Biochemist: The target is a response regulator from Alphaproteobacteria, possibly just one domain: MPDPDHSGVTEMSAALRILIVEDEPLIAMDMEMMLQDAGHQVVGEATTVFEVKRLLSGPQPDLACVDMQLADGSSGIDACRAILGQWPDTVVVFITANPSMIPEDFAGGHGVIPKPFSQGGFLAAIEYLCQGITDPPPDMDVPSSLQATPAFARKWQDT

The starting minibinder is: MSPILRRLLRRARRLMRRLRELRAYGPNTEAYQEAKREFYELLYEYKREEEREERERRRRGGQ

Predicted starting complex, target first:
Amino acid sequence: MPDPDHSGVTEMSAALRILIVEDEPLIAMDMEMMLQDAGHQVVGEATTVFEVKRLLSGPQPDLACVDMQLADGSSGIDACRAILGQWPDTVVVFITANPSMIPEDFAGGHGVIPKPFSQGGFLAAIEYLCQGITDPPPDMDVPSSLQATPAFARKWQDT
Amino acid sequence: MSPILRRLLRRARRLMRRLRELRAYGPNTEAYQEAKREFYELLYEYKREEEREERERRRRGGQ
């Protein structure tokens, strides 16, 4: 069976392998549900930078959803740096109530989703990123739920 | 965390485990869709209780 989730879902999207870095368990569960129902695969979850670093010896995800504030004083900025240091081609989207706390260069990250987010807003942001990863440029406008960074545009604009 | 929120979280974890198991048979089954509805009802209940408890803390802290 090539893909048990193939039938009955939107066929416009490619499936992504997604890492969730989030320490609030109900938010992480909600994201997992939304992503998997949209046809993506959640391949890992972490609540701290230490847990992220333990995952780096495994397979590379296409996308990491990284909360800015994590357990035990861990920072999403440090998680992003660890991810991109090991997996330079992975797309990182930050999830935060405080977008102004992200450095000017976004630590190399590719997007920001403000909290709180609606289910529709979150999935629109993921679809835009998915198209940029799998079939750039995206065939939709940047949704209002996503701030795409210059690093993301460079994936299909650099020459 | 309050005892009410802790109980709701335990229920959510059990339900999420069940959802992962049910998804192996496809997301379009009645069992999966029923469990998914229960999960989102539980998430709503948790958020509502969290807000209620936060309002109570603000009232007491203001006295």

Where do they meet?

Structural biologist: Two binder helices lie against a mostly helical target patch, with hydrophobic P25, L26, M29 and M33 beside acidic E24, D30, E32 and D37. All structures and binding outcomes here are computed, not measured. Each variant is compared with the parent sequence, the best design up to that point.

Biochemist: Should I worry about combining L9->W, R13->W and K36->R?

Structural biologist: Yes, predicted binding is far worse. In the parent, L9 rests on target P25 and L26, R13 on target M29, and K36 pairs with target D37. The variant has no reliable placement. Two tryptophans may crowd the interface, but no mutation is isolated.

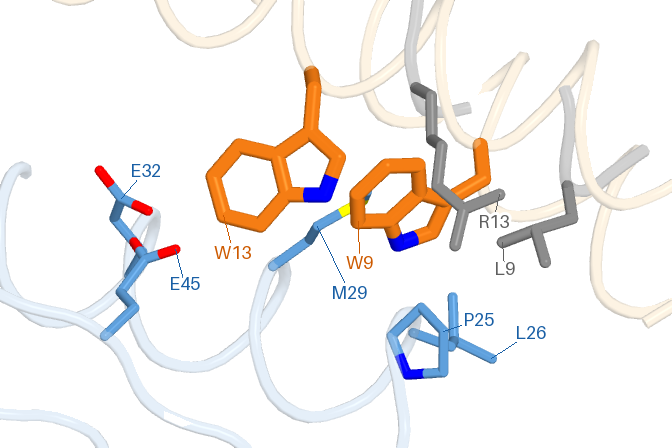
L9->W and R13->W near target P25, L26 and M29, with old side chains gray, new ones orange and target residues blue. Dashes in these pictures mark polar contacts in a single prediction; the description keeps to bonds found in a majority of the models.

Biochemist: Does the variant with M16->N, P27->R and F39->K bind more tightly?

Structural biologist: No, far less tightly in the prediction, again without a dependable pose. Binder M16 and F39 both cover target M29 and M33, so polar replacements probably strip away hydrophobic packing. The binder's loop residue P27 has no steady contact to lose.

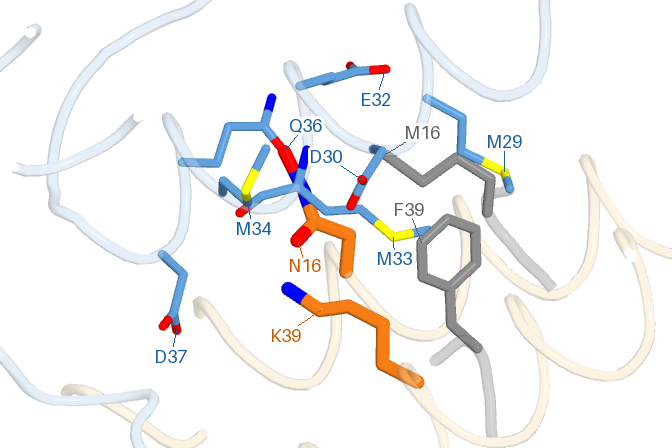
F39->K and M16->N near target M29, D30, E32 and M33.

Biochemist: With only K47->L, would binding stay the same?

Structural biologist: No, it is predicted to decrease. Neither side chain steadily touches the target, so the cause is unclear. Binder E50 now sits near target E24, and the lost positive charge may have tempered their repulsion.

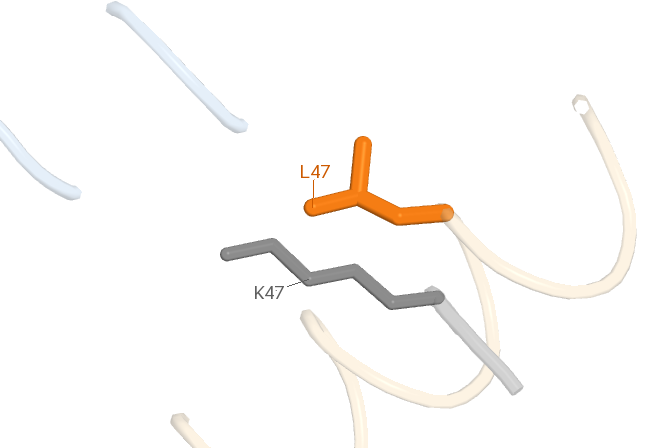
K47->L, with no target residue close enough to draw.

Biochemist: Could F39->I wreck binding?

Structural biologist: Yes, predicted binding worsens greatly. The helix 2 phenylalanine spans target M29, D30 and M33, while isoleucine reaches only M33. Binder R23 also loses its salt bridge to target D37. The broad ring seems to matter beyond hydrophobicity alone.

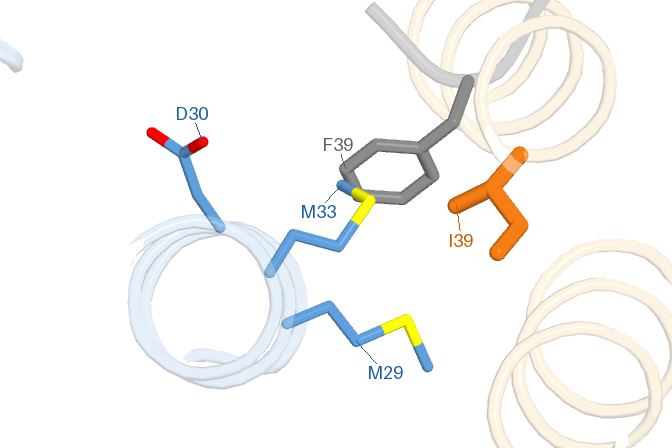
F39->I beside target M29, D30 and M33.

Biochemist: Do L19->V, R20->H and K36->R together tighten binding?

Structural biologist: No, modelled binding is far weaker. Valine still meets target M33, but histidine gives up the salt bridge to target E32 and only grazes target Q36. Binder R36 keeps the bridge to target D37 while leaving M33. Those losses may add up.

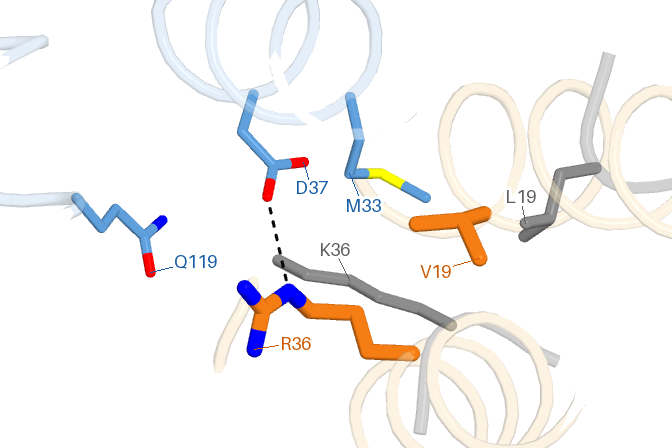
K36->R and L19->V near target M33, D37 and Q119.

Biochemist: Would L9->A alone leave binding unchanged?

Structural biologist: No, a large drop is predicted. This helix 1 leucine lies against target P25 and L26, whereas alanine makes no lasting contact. It is probably too short to cover that hydrophobic end of the site.

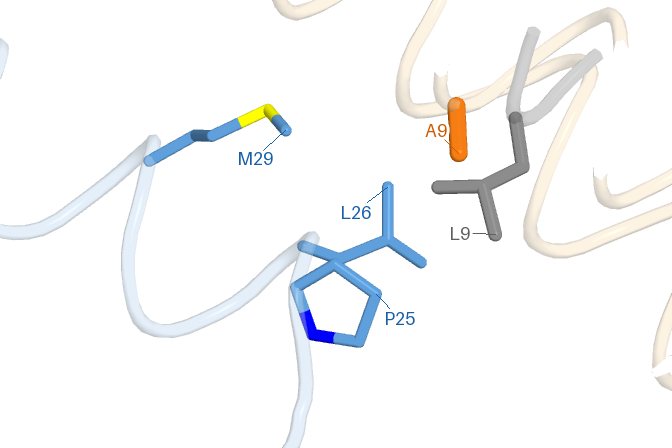
L9->A near target P25, L26 and M29.

Biochemist: Is Y46->F cause for concern?

Structural biologist: No, it seems to leave predicted binding alone. Either ring rests against target L26 from helix 2, suggesting that the hydroxyl contributes little. The parent stays.

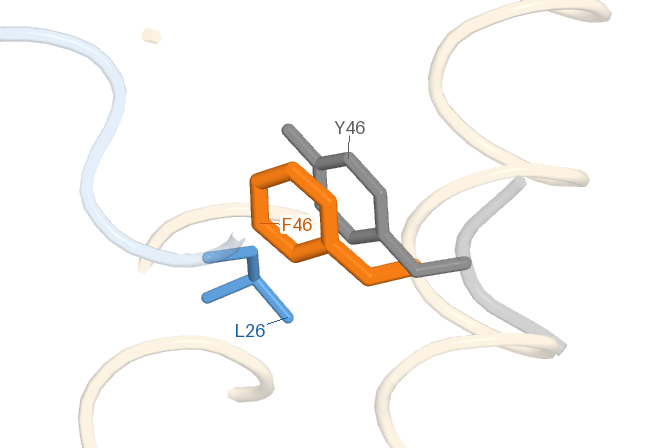
Y46->F beside target L26.

Biochemist: Is binding tighter with L9->F, F39->L and L43->D?

Structural biologist: No, it is predicted to be far weaker, with no trustworthy pose. Binder L43 normally touches target L26 and D30, so aspartate would put a charge beside a hydrophobic residue and another acid. The other two mutations also alter packing residues and may contribute.

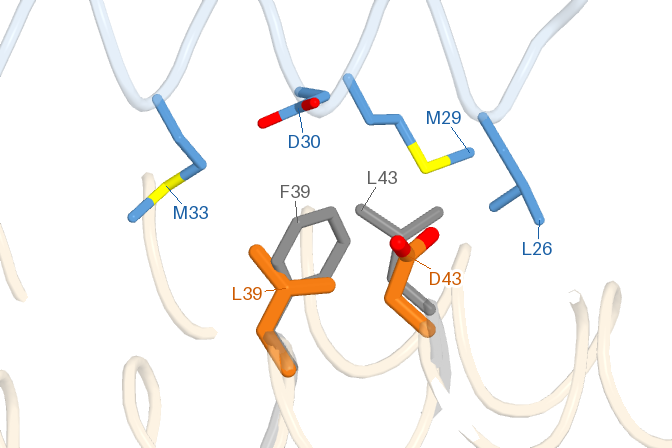
F39->L and L43->D, laid onto the parent's pose, near target L26, M29, D30 and M33.

Biochemist: Would binding hold steady with R13->K, F39->L and L43->I?

Structural biologist: No, the model has it decreasing. Lysine preserves the contact with target M29, but binder L39 retains only target M33, and I43 merely brushes target L26 and D30. Even these conservative mutations appear to loosen the fit together.

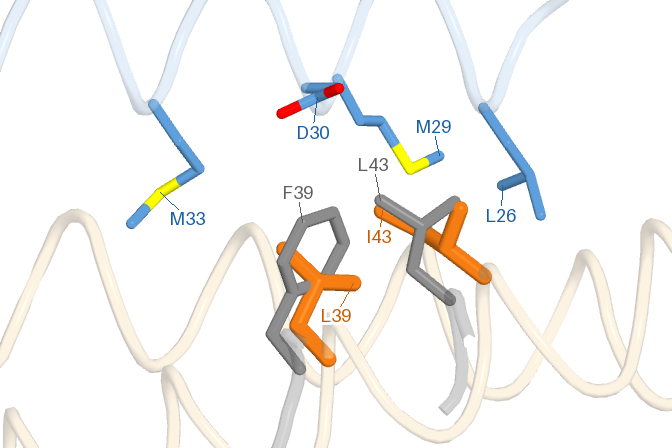
F39->L and L43->I near target L26, M29, D30 and M33.

Biochemist: Should R23->H worry me?

Structural biologist: Yes, binding is predicted to worsen. Histidine still lies against target Q36 and hydrogen-bonds to its backbone, but the salt bridge to target D37 disappears. Arginine's reach and charge probably suit this end of helix 1.

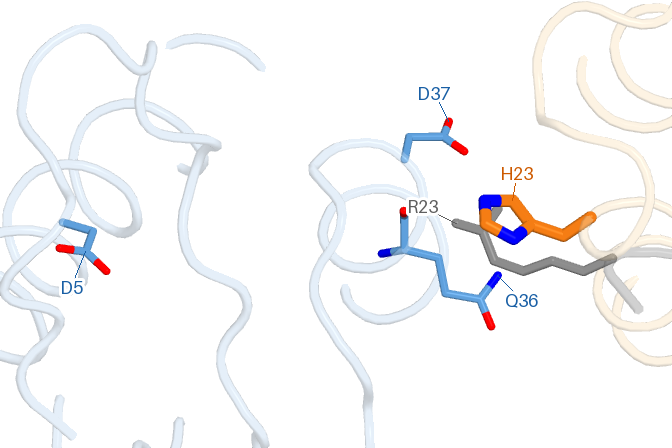
R23->H near target Q36 and D37.

Biochemist: Does K36->R by itself bind more tightly?

Structural biologist: No, less tightly, as modelled. Both side chains touch target M33 and form a salt bridge with target D37, so the contacts don't explain the difference.

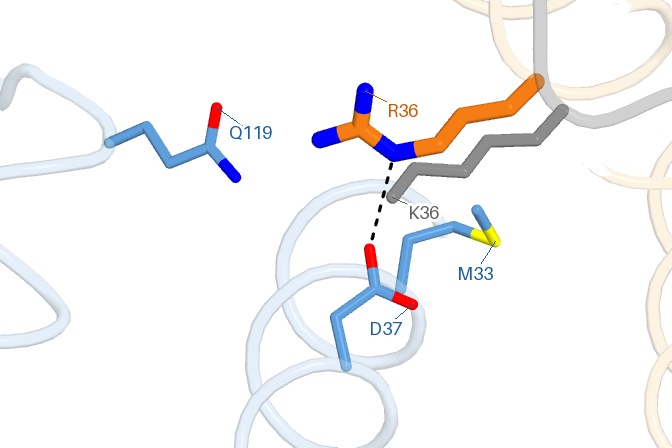
K36->R beside target M33, D37 and Q119.

Biochemist: If M16->V is the only difference, is binding the same?

Structural biologist: No, predicted binding falls sharply. Methionine reaches from helix 1 to target M29, E32 and M33, and valine keeps only M29. A short, beta-branched side chain may fill this space poorly and be less comfortable in a helix.

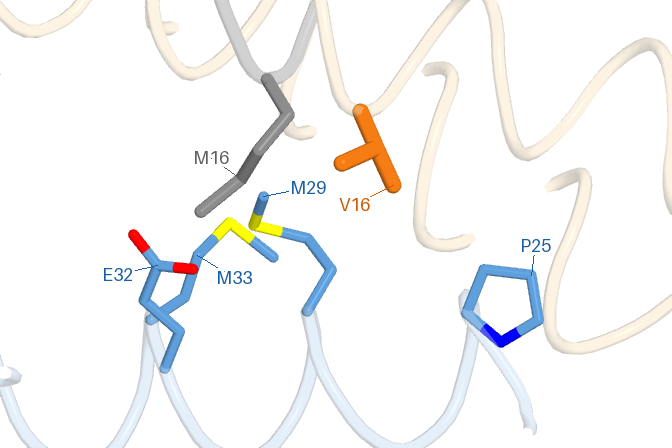
M16->V near target M29, E32 and M33.

Biochemist: Might M16->Y, Y40->K and E49->T damage binding?

Structural biologist: No, they should enhance it, according to the model. Tyrosine keeps target M29, leaves target M33 and hydrogen-bonds to target E32. At binder position 40, a hydrogen bond to target D30 becomes a salt bridge, and lysine also lies on M33 and hydrogen-bonds to target Q119. Position 49 makes no steady contact either way, while binder K47 gains a bridge to target E24.

Better pairing with the acids plausibly helps, although no single mutation can take the credit. This becomes the parent sequence.

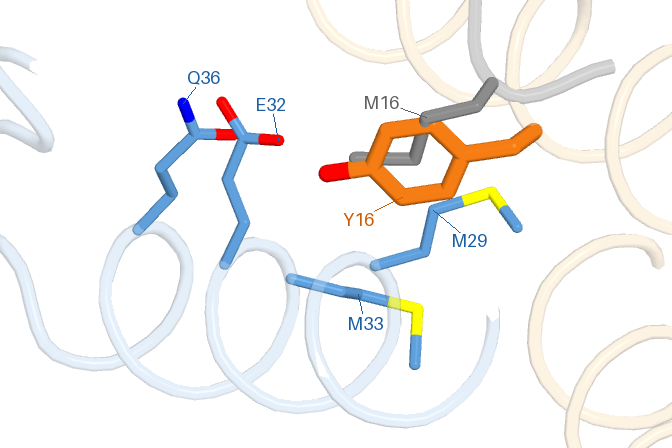
M16->Y near target M29, E32, M33 and Q36.

Biochemist: Do L9->I, Y16->H and K47->Q bind more tightly than that?

Structural biologist: No, about as tightly, by prediction. Isoleucine still covers target P25 and L26. Histidine keeps target M29 without the hydrogen bond to target E32, and glutamine trades the bridge to target E24 for a glancing touch on target I27. Those polar links seem dispensable in this combination, which is not carried forward.

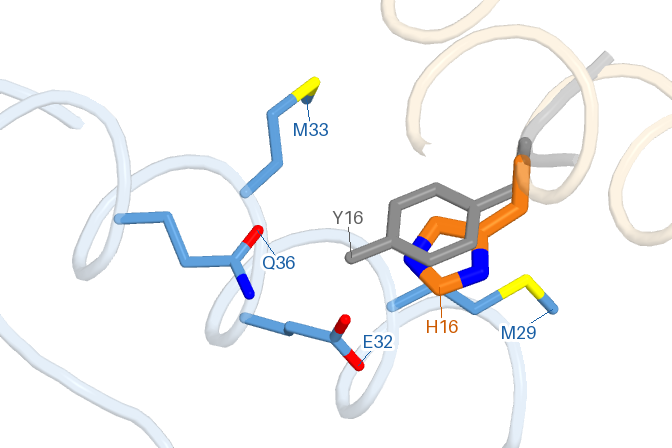
Y16->H near target M29, E32, M33 and Q36.

Biochemist: With just A12->G, does binding stay put?

Structural biologist: No, it is predicted to increase. The helix 1 alanine sits against target L26, whereas glycine only skims target L26 and M29, and binder F39 now reaches L26. Glycine usually destabilizes helices, but removing the methyl may let the surfaces settle together. This is the new parent sequence.

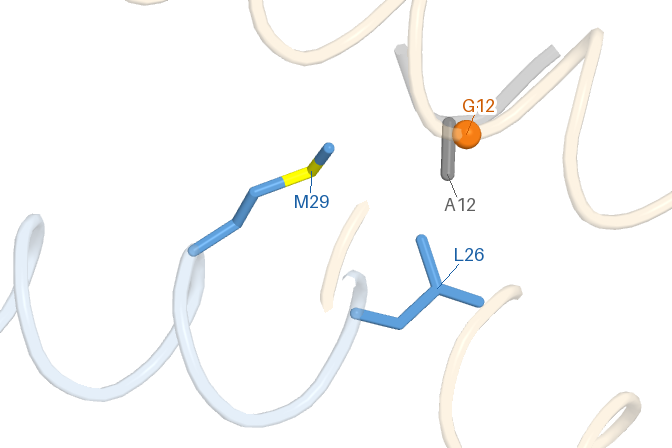
A12->G beside target L26 and M29.

Biochemist: Is Y44->A a risk?

Structural biologist: No, predicted binding is essentially unchanged. Neither residue steadily contacts the target from this helix 2 position, so the ring appears unnecessary at the interface. The parent stays.

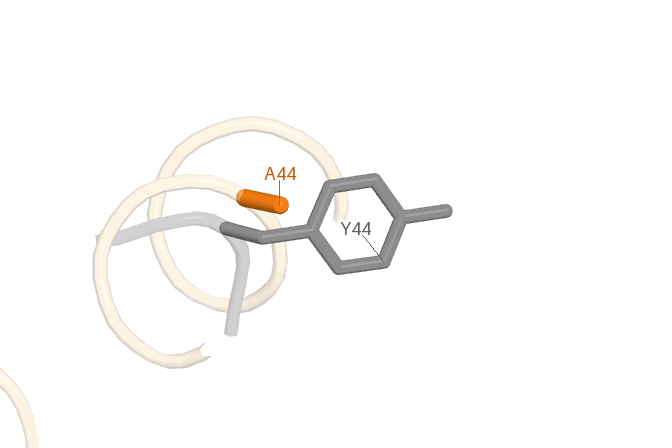
Y44->A, with no target residue within drawing range.

Biochemist: Do Y16->F, K40->Y and K47->L give tighter binding?

Structural biologist: No, computed binding is far weaker. Phenylalanine still packs but loses the hydrogen bonds to target E32 and the backbone of target M29. Tyrosine hydrogen-bonds to target D30, giving up that salt bridge and the link to target Q119. Leucine cannot pair with target E24. Removing two positive charges and a hydroxyl probably suits this acidic surface poorly, though their shares are unresolved.

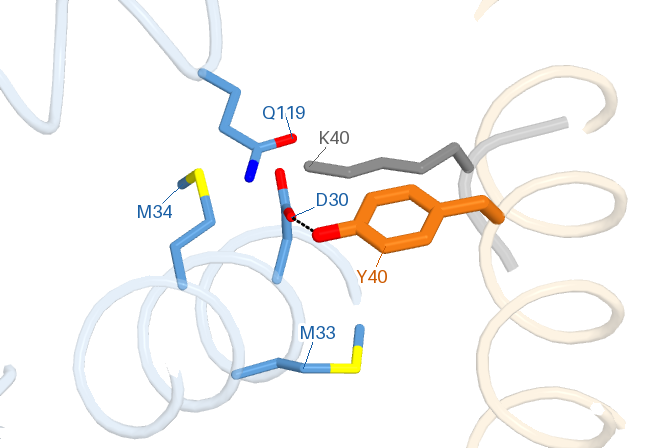
K40->Y near target D30, M33 and Q119.

Biochemist: Would E51->A leave binding as it is?

Structural biologist: Yes, it is predicted to remain about the same. Neither glutamate nor alanine engages the target from this part of helix 2, and the parent is kept.

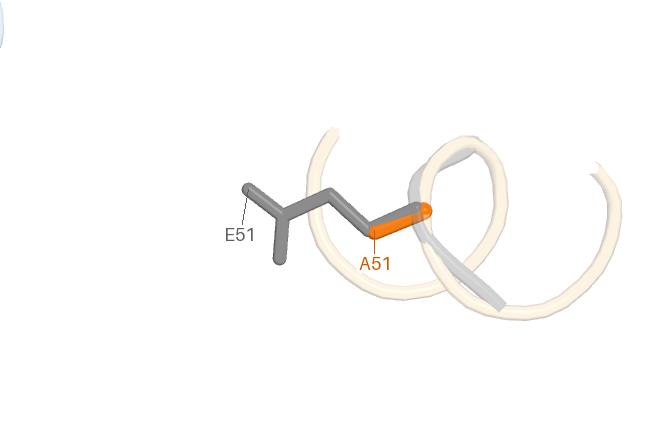
E51->A, with no target residue near enough to show.

Biochemist: Which design comes out best?

Structural biologist: The one carrying A12->G, M16->Y, Y40->K and E49->T, with a confidently modelled interface and far better predicted binding than the start: MSPILRRLLRRGRRLYRRLRELRAYGPNTEAYQEAKREFKELLYEYKRTEEREERERRRRGGQ

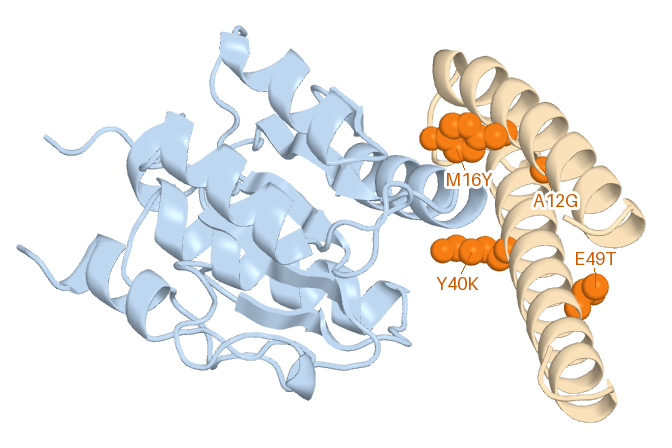
The final complex, with the target pale blue, the binder pale orange and side chains differing from the start as orange spheres.

Biochemist: So what does this target want?

Structural biologist: The predictions favor close packing over its hydrophobic strip. On the binder, that means leucine or perhaps isoleucine at 9, phenylalanine at 39, probably leucine at 43, and an aromatic ring at 46. Position 12 does better with glycine than alanine, and 16 needs some reach, with tyrosine serving in the best design.

They also favor positive and hydrogen-bonding partners for the target's acids. Binder R23, Y32 and K36 surround target D37, binder K40 meets target D30, and binder K47 meets target E24, though that last bridge is not always needed. Binder positions 44 and 51 tolerate alanine.

The modelled results argue against shrinking the side chains at 9, 16 or 39 to alanine, valine and isoleucine respectively, against introducing charges at 39 or 43, where they appear only in combinations, and against leucine at 47. Even swapping K36 for arginine is predicted to weaken binding, so matching the charge is not enough.